A Nanobody Against a Cat Flea NPC2-Like Protein

The binder covered a largely nonpolar surface of the NPC intracellular cholesterol transporter 2 homolog a-like protein of Ctenocephalides felis, formed by two strands, the glycine turn between them and neighbouring loops. Nothing was measured in the laboratory: the structures were computed, and every effect was judged from the modelled interface.

Target sequence: MRLFVVFSYYCALGSSSYKSLQNVSDRNTPLPDSVEVAGCDRLPCSLKRGTDSLTEVKLTLPSDTATLAPYVKAKVGGLTVPYPLPPHLNNACDHLNDGAQCPLKKGDQVTYNLKVPVLQSYPSINLDLMVSLVDDSNESVVCFKIPCKVV

Starting nanobody: QVQLVESGGGSVQAGGSLRLSCAASGSISNIIIYGWFRQAPGKEREGVAALITFLGFNYYANSVKGRFTVSLDNAKNTVYLQMNSLKPEDTALYYCAAAKYDFDRNFLGGYADYWGQGTQVTVSA

Predicted complex (target, then binder):
Amino acid sequence: MRLFVVFSYYCALGSSSYKSLQNVSDRNTPLPDSVEVAGCDRLPCSLKRGTDSLTEVKLTLPSDTATLAPYVKAKVGGLTVPYPLPPHLNNACDHLNDGAQCPLKKGDQVTYNLKVPVLQSYPSINLDLMVSLVDDSNESVVCFKIPCKVV
Amino acid sequence: QVQLVESGGGSVQAGGSLRLSCAASGSISNIIIYGWFRQAPGKEREGVAALITFLGFNYYANSVKGRFTVSLDNAKNTVYLQMNSLKPEDTALYYCAAAKYDFDRNFLGGYADYWGQGTQVTVSA
């Protein structure tokens, strides 16, 4: 069973600092059309050590988009820090469904397959995964948060 | 129970360097955050640097960014704070702090599960 997880949340805007979320007091960042976390039937979603967490993100491009990059952060103990993705996962254009490829046009509806490796060495903890897709203009085209626990 | 013991404090001239050490012992396998705080006379304690043990990323206060480096030696269970280009305003009592896997407070806001006793750093002009 898959859980559709669509959260209204705030992302850091216009920041090249991946080290922290800005204190965002307004809702000027677009939500995805849908978020489906594989194997998650209730929150918090379980992140199984030694596996990859798979999330299907459906979005509509707000503008012509030449490049698209995922930025993943984790919030742990009040700290928001980058969650590392390996190089083969750091280009969202390579992970679109149905033959979609960058460049994309404003209004295109695409499905992005987010893969987040969960290392065997990770401790059993609760964390929020914060995900943003950033285009070639350094604008976040979608932001969302997944409450998780590492199992 | 976790114990944190700081060392490496001392007096140094402005522009100098010091390396602080924080030896962690006890039930440390569940520690997910280590950090350094400092408190100057008449000031509130402030967060200086932090690391999350299982991620490869470190956090720094703006006042020390580019000058201080936090690191963890897992083999020795020791957290370091390398302090370069020291200024008189860095003079303070420096504390090591740690938080466990179930920590639900704001670490940078001055909350932690475990605290060291502190080590004095004095930077003269």
């Amino acid at each position: 069973m898959r859980l559709f997880v669509v959260f209204s949340y705030y992302c850091a805007l216009g920041s090249s600092s991946y080290k922290s979320l800005q204190n965002v007091s307004d809702r000027n960042t677009p939500l995805p059309d849908s978020v489906e976390v594989a194997g998650c039937d209730r929150l918090p979603c379980s992140l199984k050590r030694g596996t990859d967490s798979l999330t299907e993100v459906k979005l509509t491009l707000p503008s012509d988009t030449a490049t698209l990059a995922p930025y993943v952060k984790a919030k742990v103990g009040g700290l928001t820090v980058p969650y590392p993705l390996p190089p083969h996962l750091n280009n969202a254009c390579d992970h679109l469904n149905d033959g979609a490829q960058c460049p994309l046009k404003k209004g295109d509806q695409v499905t992005y397959n987010l893969k987040v490796p969960v290392l065997q060495s990770y401790p059993s903890i609760n964390l929020d995964l914060m995900v943003s897709l950033v285009d070639d203009s350094n604008e976040s085209v979608v932001c969302f948060k997944i409450p998780c626990k590492v199992v | 129970q976790v114990q944190l013991v700081e060392s490496g404090g001392g007096s140094v001239q402005a522009g100098g360097s010091l390396r602080l050490s924080c030896a962690a012992s006890g039930s440390i396998s569940n520690i997910i955050i280590y950090g350094w705080f400092r408190q100057a006379p008449g000031k509130e304690r402030e967060g200086v640097a932090a690391l999350i043990t299982f991620l490869g990323f470190n956090y720094y206060a703006n006042s020390v960014k580019g000058r201080f480096t936090v690191s963890l030696d897992n083999a020795k269970n020791t957290v370091y704070l390398q302090m370069n280009s020291l200024k008189p305003e860095d003079t303070a009592l420096y504390y090591c702090a740690a938080a466990k896997y179930d920590f639900d407070r704001n670490f940078l806001g001055g909350y932690a599960d475990y605290w060291g006793q502190g080590t004095q750093v004095t930077v003269s002009a």

Numbering is sequential along each chain, with no antibody scheme. The site comprised target residues A74, V76 to P84 and Y122 to I125. Each mutant was compared with the baseline, the best design up to that point, and all changes were in the binder.

1. The first mutant combined F54Y, N106T and L108M. In CDR2, F54 lay against target Y122, P123 and I125; in CDR3, N106 grazed target G77 and G78, and L108 met L79. Their predicted effect on binding was to weaken it greatly. No reliable pose emerged, and the three changes could not be separated.

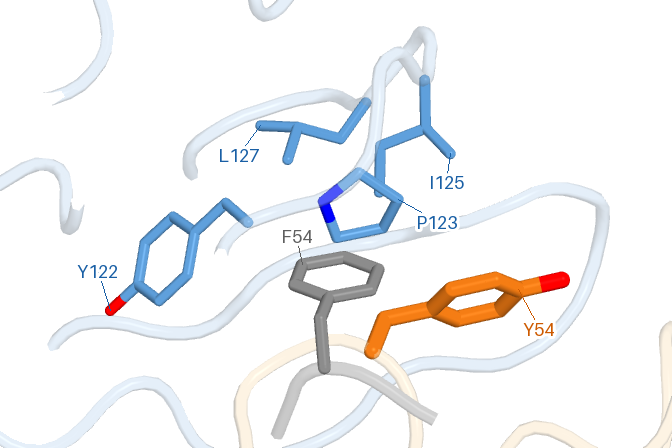
F54Y beside target Y122, P123, I125 and L127, with the old side chain gray, the new one orange and target residues blue. The close-ups each come from a single predicted structure, whose polar contacts are dashed; the discussion ignores those that don't recur across predictions.

2. L55E and F103Q replaced a CDR2 leucine touching target Y83 and a CDR3 phenylalanine resting on target G77. When both were put into the binder, predicted affinity fell sharply. The complex could not be modelled with confidence. A charge beside nonpolar target residues may have been costly, although L55E was not tested alone.

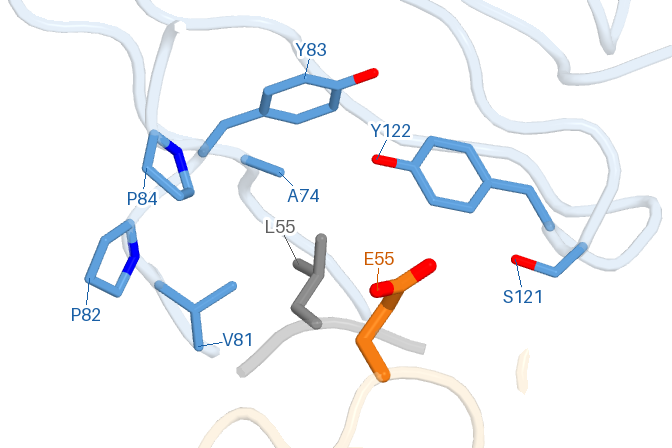
L55E with target V81, P82, Y83 and P84.

3. F103N removed the same ring from target G77, this time alone. It made predicted binding essentially no different, and the baseline stood. Asparagine only brushed G77, suggesting that the ring was dispensable and that L55E was the likelier liability in mutant 2.

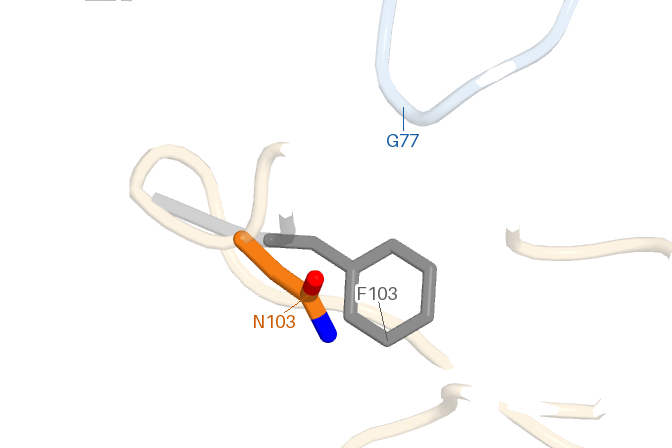
F103N beside target G77.

4. F107Y added a hydroxyl to a CDR3 residue whose backbone hydrogen-bonded to that of target G77. One would expect this mutant to bind far more weakly than the baseline. It had no dependable pose. Tyrosine can make the same backbone bond, so the hydroxyl may have lacked room or a partner.

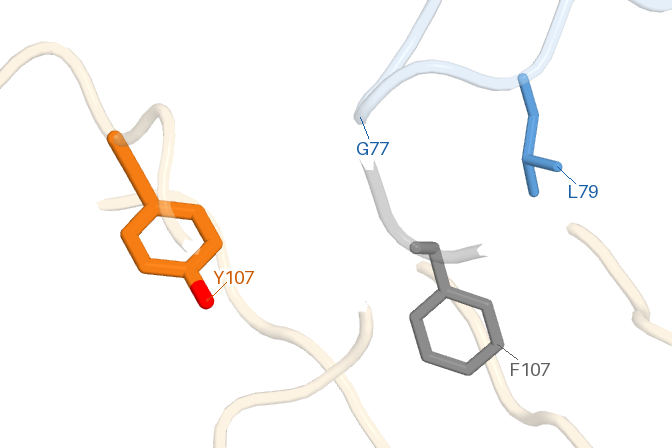
F107Y laid onto the earlier pose, with target G77 and L79.

5. Y101P altered a CDR3 tyrosine that skimmed target S124 and I125. Carrying it, the binder was predicted to bind better, and it became the baseline. Proline settled against I125, probably supplying a compact nonpolar contact while restraining the loop.

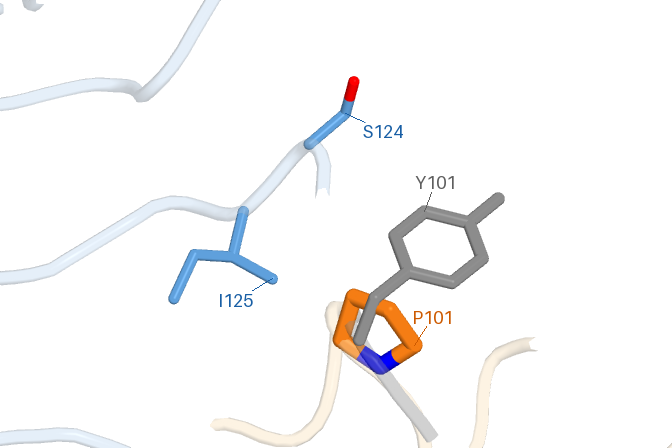
Y101P with target S124 and I125.

6. I28T in CDR1 and N58P in CDR2 changed residues without lasting target contacts, while R105K in CDR3 changed one that grazed target G77 and G78. Their computed effect was to strengthen binding, and all three were carried forward. Only K105 reached the target, brushing G77. Elsewhere, binder A50 gained target L79 and L55 gained V81, while binder I33 lost L79 and F57 lost V81. The benefit may have been indirect and could not be assigned to one change.

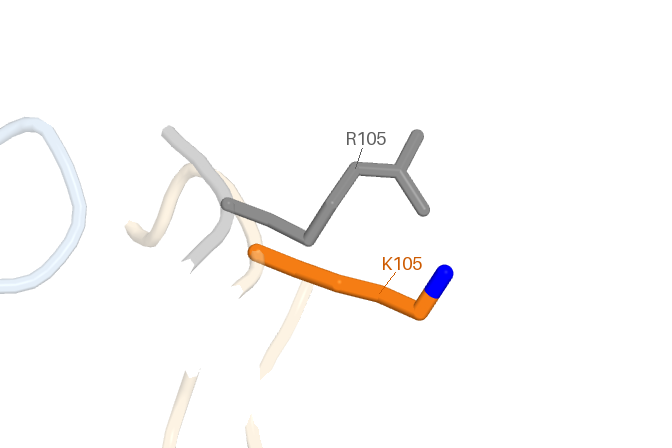
R105K, with no target residue near enough to be drawn.

7. F54Y was paired with F103N. Binder F54 now touched target Y122, P123, I125 and L127, and F103 still lay on G77. With these changes, predicted affinity dropped steeply. Y54 retained only P123, and N103 had no stable contact. Since F103N had been neutral in an earlier background, the likelier cause was a hydroxyl entering a hydrophobic patch.

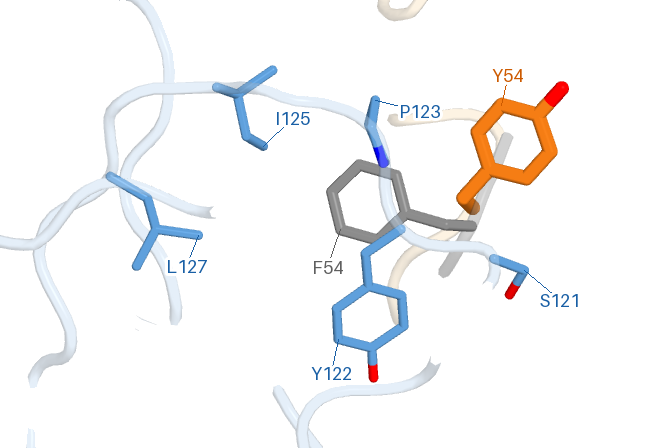
F54Y with target Y122, P123, I125 and L127.

8. L55Y enlarged the leucine lying against target V81 and Y83. It made predicted binding much weaker. No trustworthy pose was obtained, but a bulky, polar-tipped ring may not have fitted the space that leucine filled.

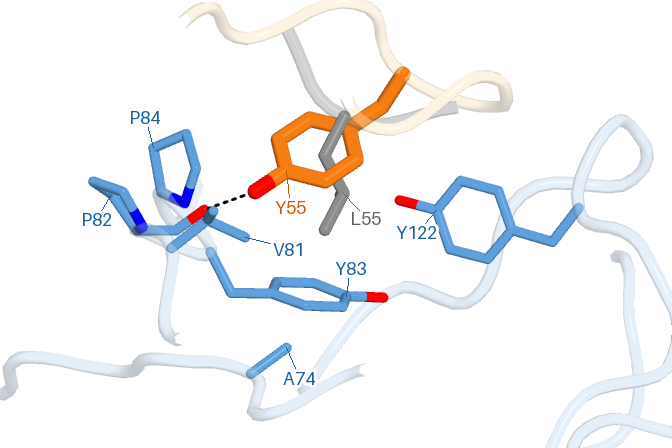
L55Y with target V81, P82, Y83 and Y122.

9. F54Y was next combined with P58F. The phenylalanine occupied the target patch from Y122 to L127, whereas the proline made no persistent contact. This mutant would be expected to bind far less tightly, and its pose was uncertain. Tyrosine at position 54 had again accompanied a large loss, although removing the proline could have contributed.

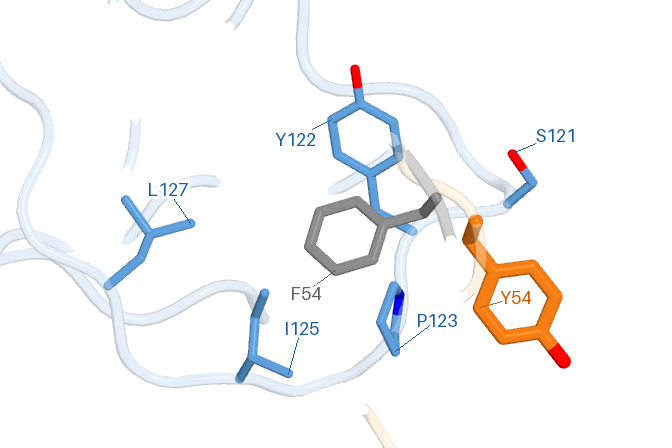
F54Y near target S121, Y122, P123, I125 and L127.

10. L51F changed a CDR2 residue in marginal contact with target L79. With it, the binder was predicted to bind like the baseline, which was retained. F51 made no sustained contact, and the surrounding shifts may have offset one another: binder I33 regained target L79, while F57 replaced L55 on target V81.

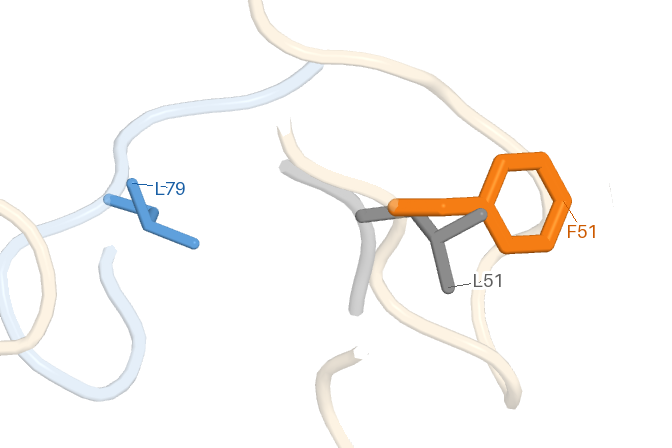
L51F near target L79.

11. A50I enlarged a CDR2 alanine that rested on target L79. Its modelled effect was to weaken binding severely. Isoleucine still touched L79, but binder I33 lost target V76. The branched side chain probably crowded a close fit.

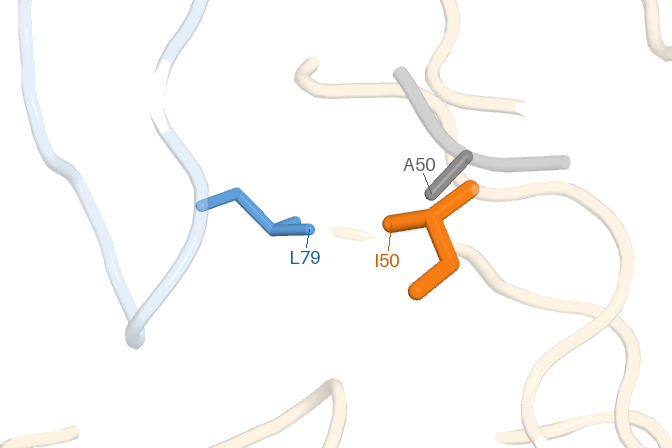
A50I beside target L79.

12. I33E introduced a charge at a CDR1 position contacting target V76. When it was put into the binder, predicted affinity fell a long way. No convincing pose remained, plausibly because a carboxylate is costly to bury against aliphatic side chains.

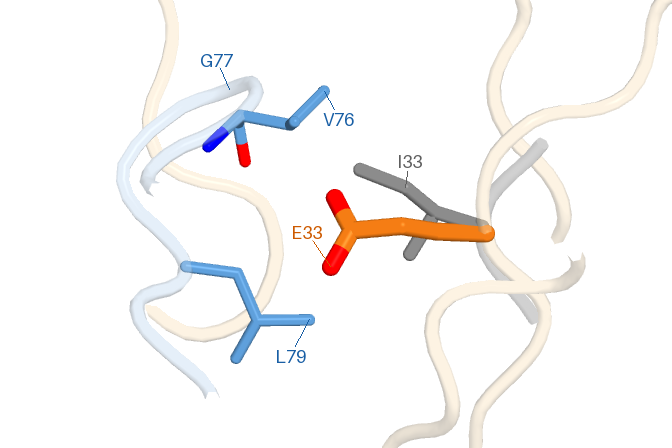
I33E laid onto the earlier pose, with target V76, G77 and L79.

13. P101L and F107V replaced the proline on target I125 and the residue hydrogen-bonded to target G77. Together they made computed binding much weaker. Neither new residue held a contact, and binder Y59 lost target L79. Either change could have disturbed the conformation of CDR3.

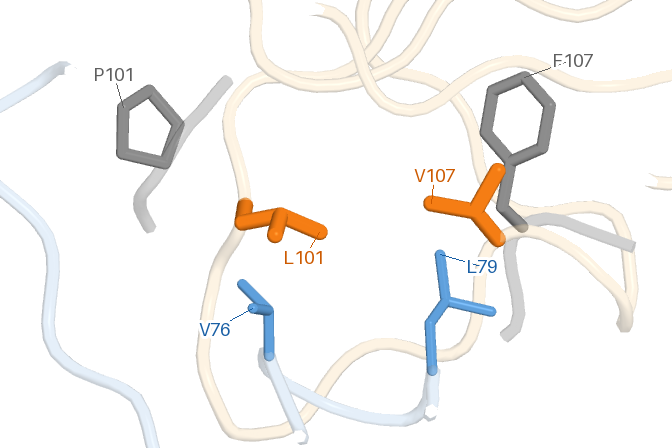
P101L and F107V, with the old binder laid onto the new pose and target V76 and L79 drawn.

14. Y59V in CDR2 and L108F in CDR3 changed two residues that both lay against target L79. One would expect this mutant to bind more tightly, and it became the baseline. V59 lightly touched target L79, T80 and V81, while F108 kept the L79 contact and binder I33 and F107 joined it. Shrinking one neighbour and enlarging another may have enclosed L79 better, although neither change was isolated.

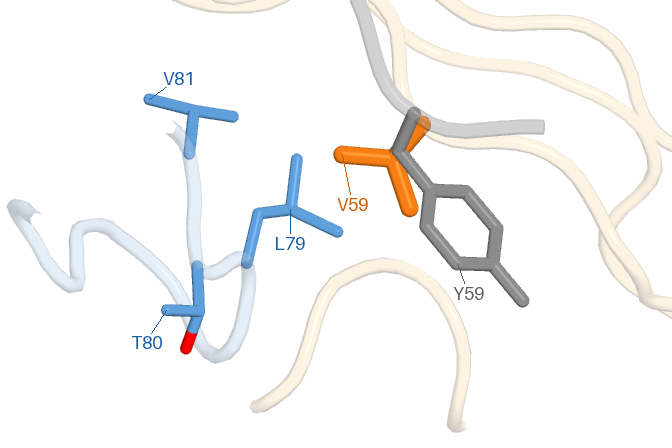
Y59V with target L79, T80 and V81.

15. F107T replaced a residue that now both hydrogen-bonded to target G77 and leaned on L79. Carrying it, the binder was predicted to bind far worse. Threonine merely grazed target G77 and G78, the hydrogen bond disappeared, and binder F103 left G77. With the tyrosine and valine mutants, this suggested that an unsubstituted ring helped position the backbone.

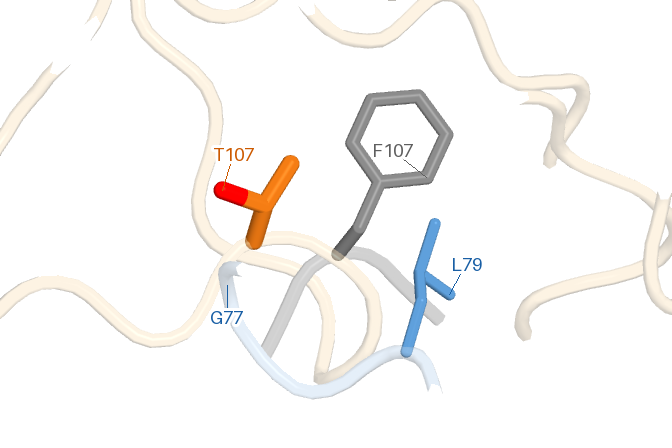
F107T with target G77 and L79.

16. F54N, L55I and K105G changed residues touching, respectively, target Y122, P123 and I125, target V81 and, lightly, the glycine turn. Their predicted effect was to weaken binding greatly. N54 hydrogen-bonded to the backbone of target S121, I55 moved onto target Y83, Y122, P123 and I125, and binder F57 formed a backbone bond with target P82. However, binder F103 and F107 lost target G77, and F108 lost L79. The new bonds apparently did not compensate for the loosening of CDR3, for which no single change could be blamed.

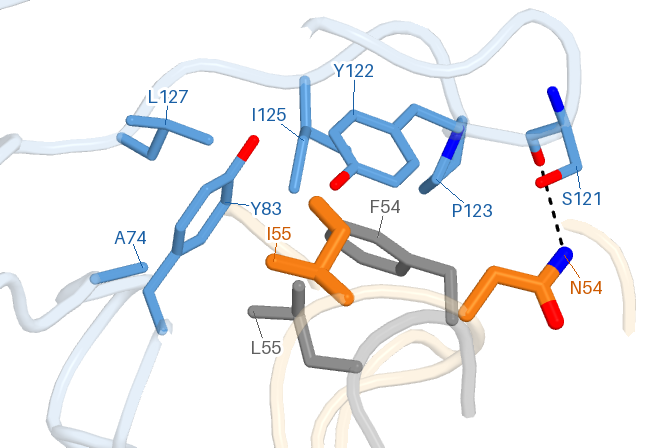
F54N and L55I with target Y83, S121, Y122, P123 and I125.

The best design overall was mutant 14, which carried I28T, N58P, Y59V, Y101P, R105K and L108F. It had a confidently modelled interface and was predicted to bind far better than the starting nanobody.

Final sequence: QVQLVESGGGSVQAGGSLRLSCAASGSTSNIIIYGWFRQAPGKEREGVAALITFLGFPVYANSVKGRFTVSLDNAKNTVYLQMNSLKPEDTALYYCAAAKPDFDKNFFGGYADYWGQGTQVTVSA

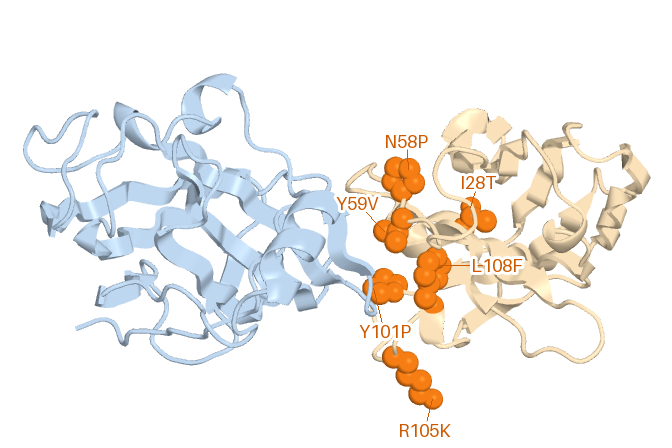
The final complex, with the target pale blue, the binder pale orange and side chains differing from the start as orange spheres.

The predictions favored closely fitted nonpolar side chains. Target L79 was enclosed by binder I33, A50, I52, F107 and F108, with a small residue preferred at 50 and the V59 and F108 pair favored over the original. Phenylalanine was preferred at 107, where the backbone bonded to target G77. Along the strand, binder L55 and F57 covered target V81. The target loop from Y122 to I125 was met by binder I32 and F54, and proline was favored at 101. Binder positions 51 and 103 each tolerated a substitution. The predictions argued against charge at 33, added bulk at 50 or 55 and tyrosine or threonine at 107, and, from combined changes only, against polar groups at 54 and charge at 55.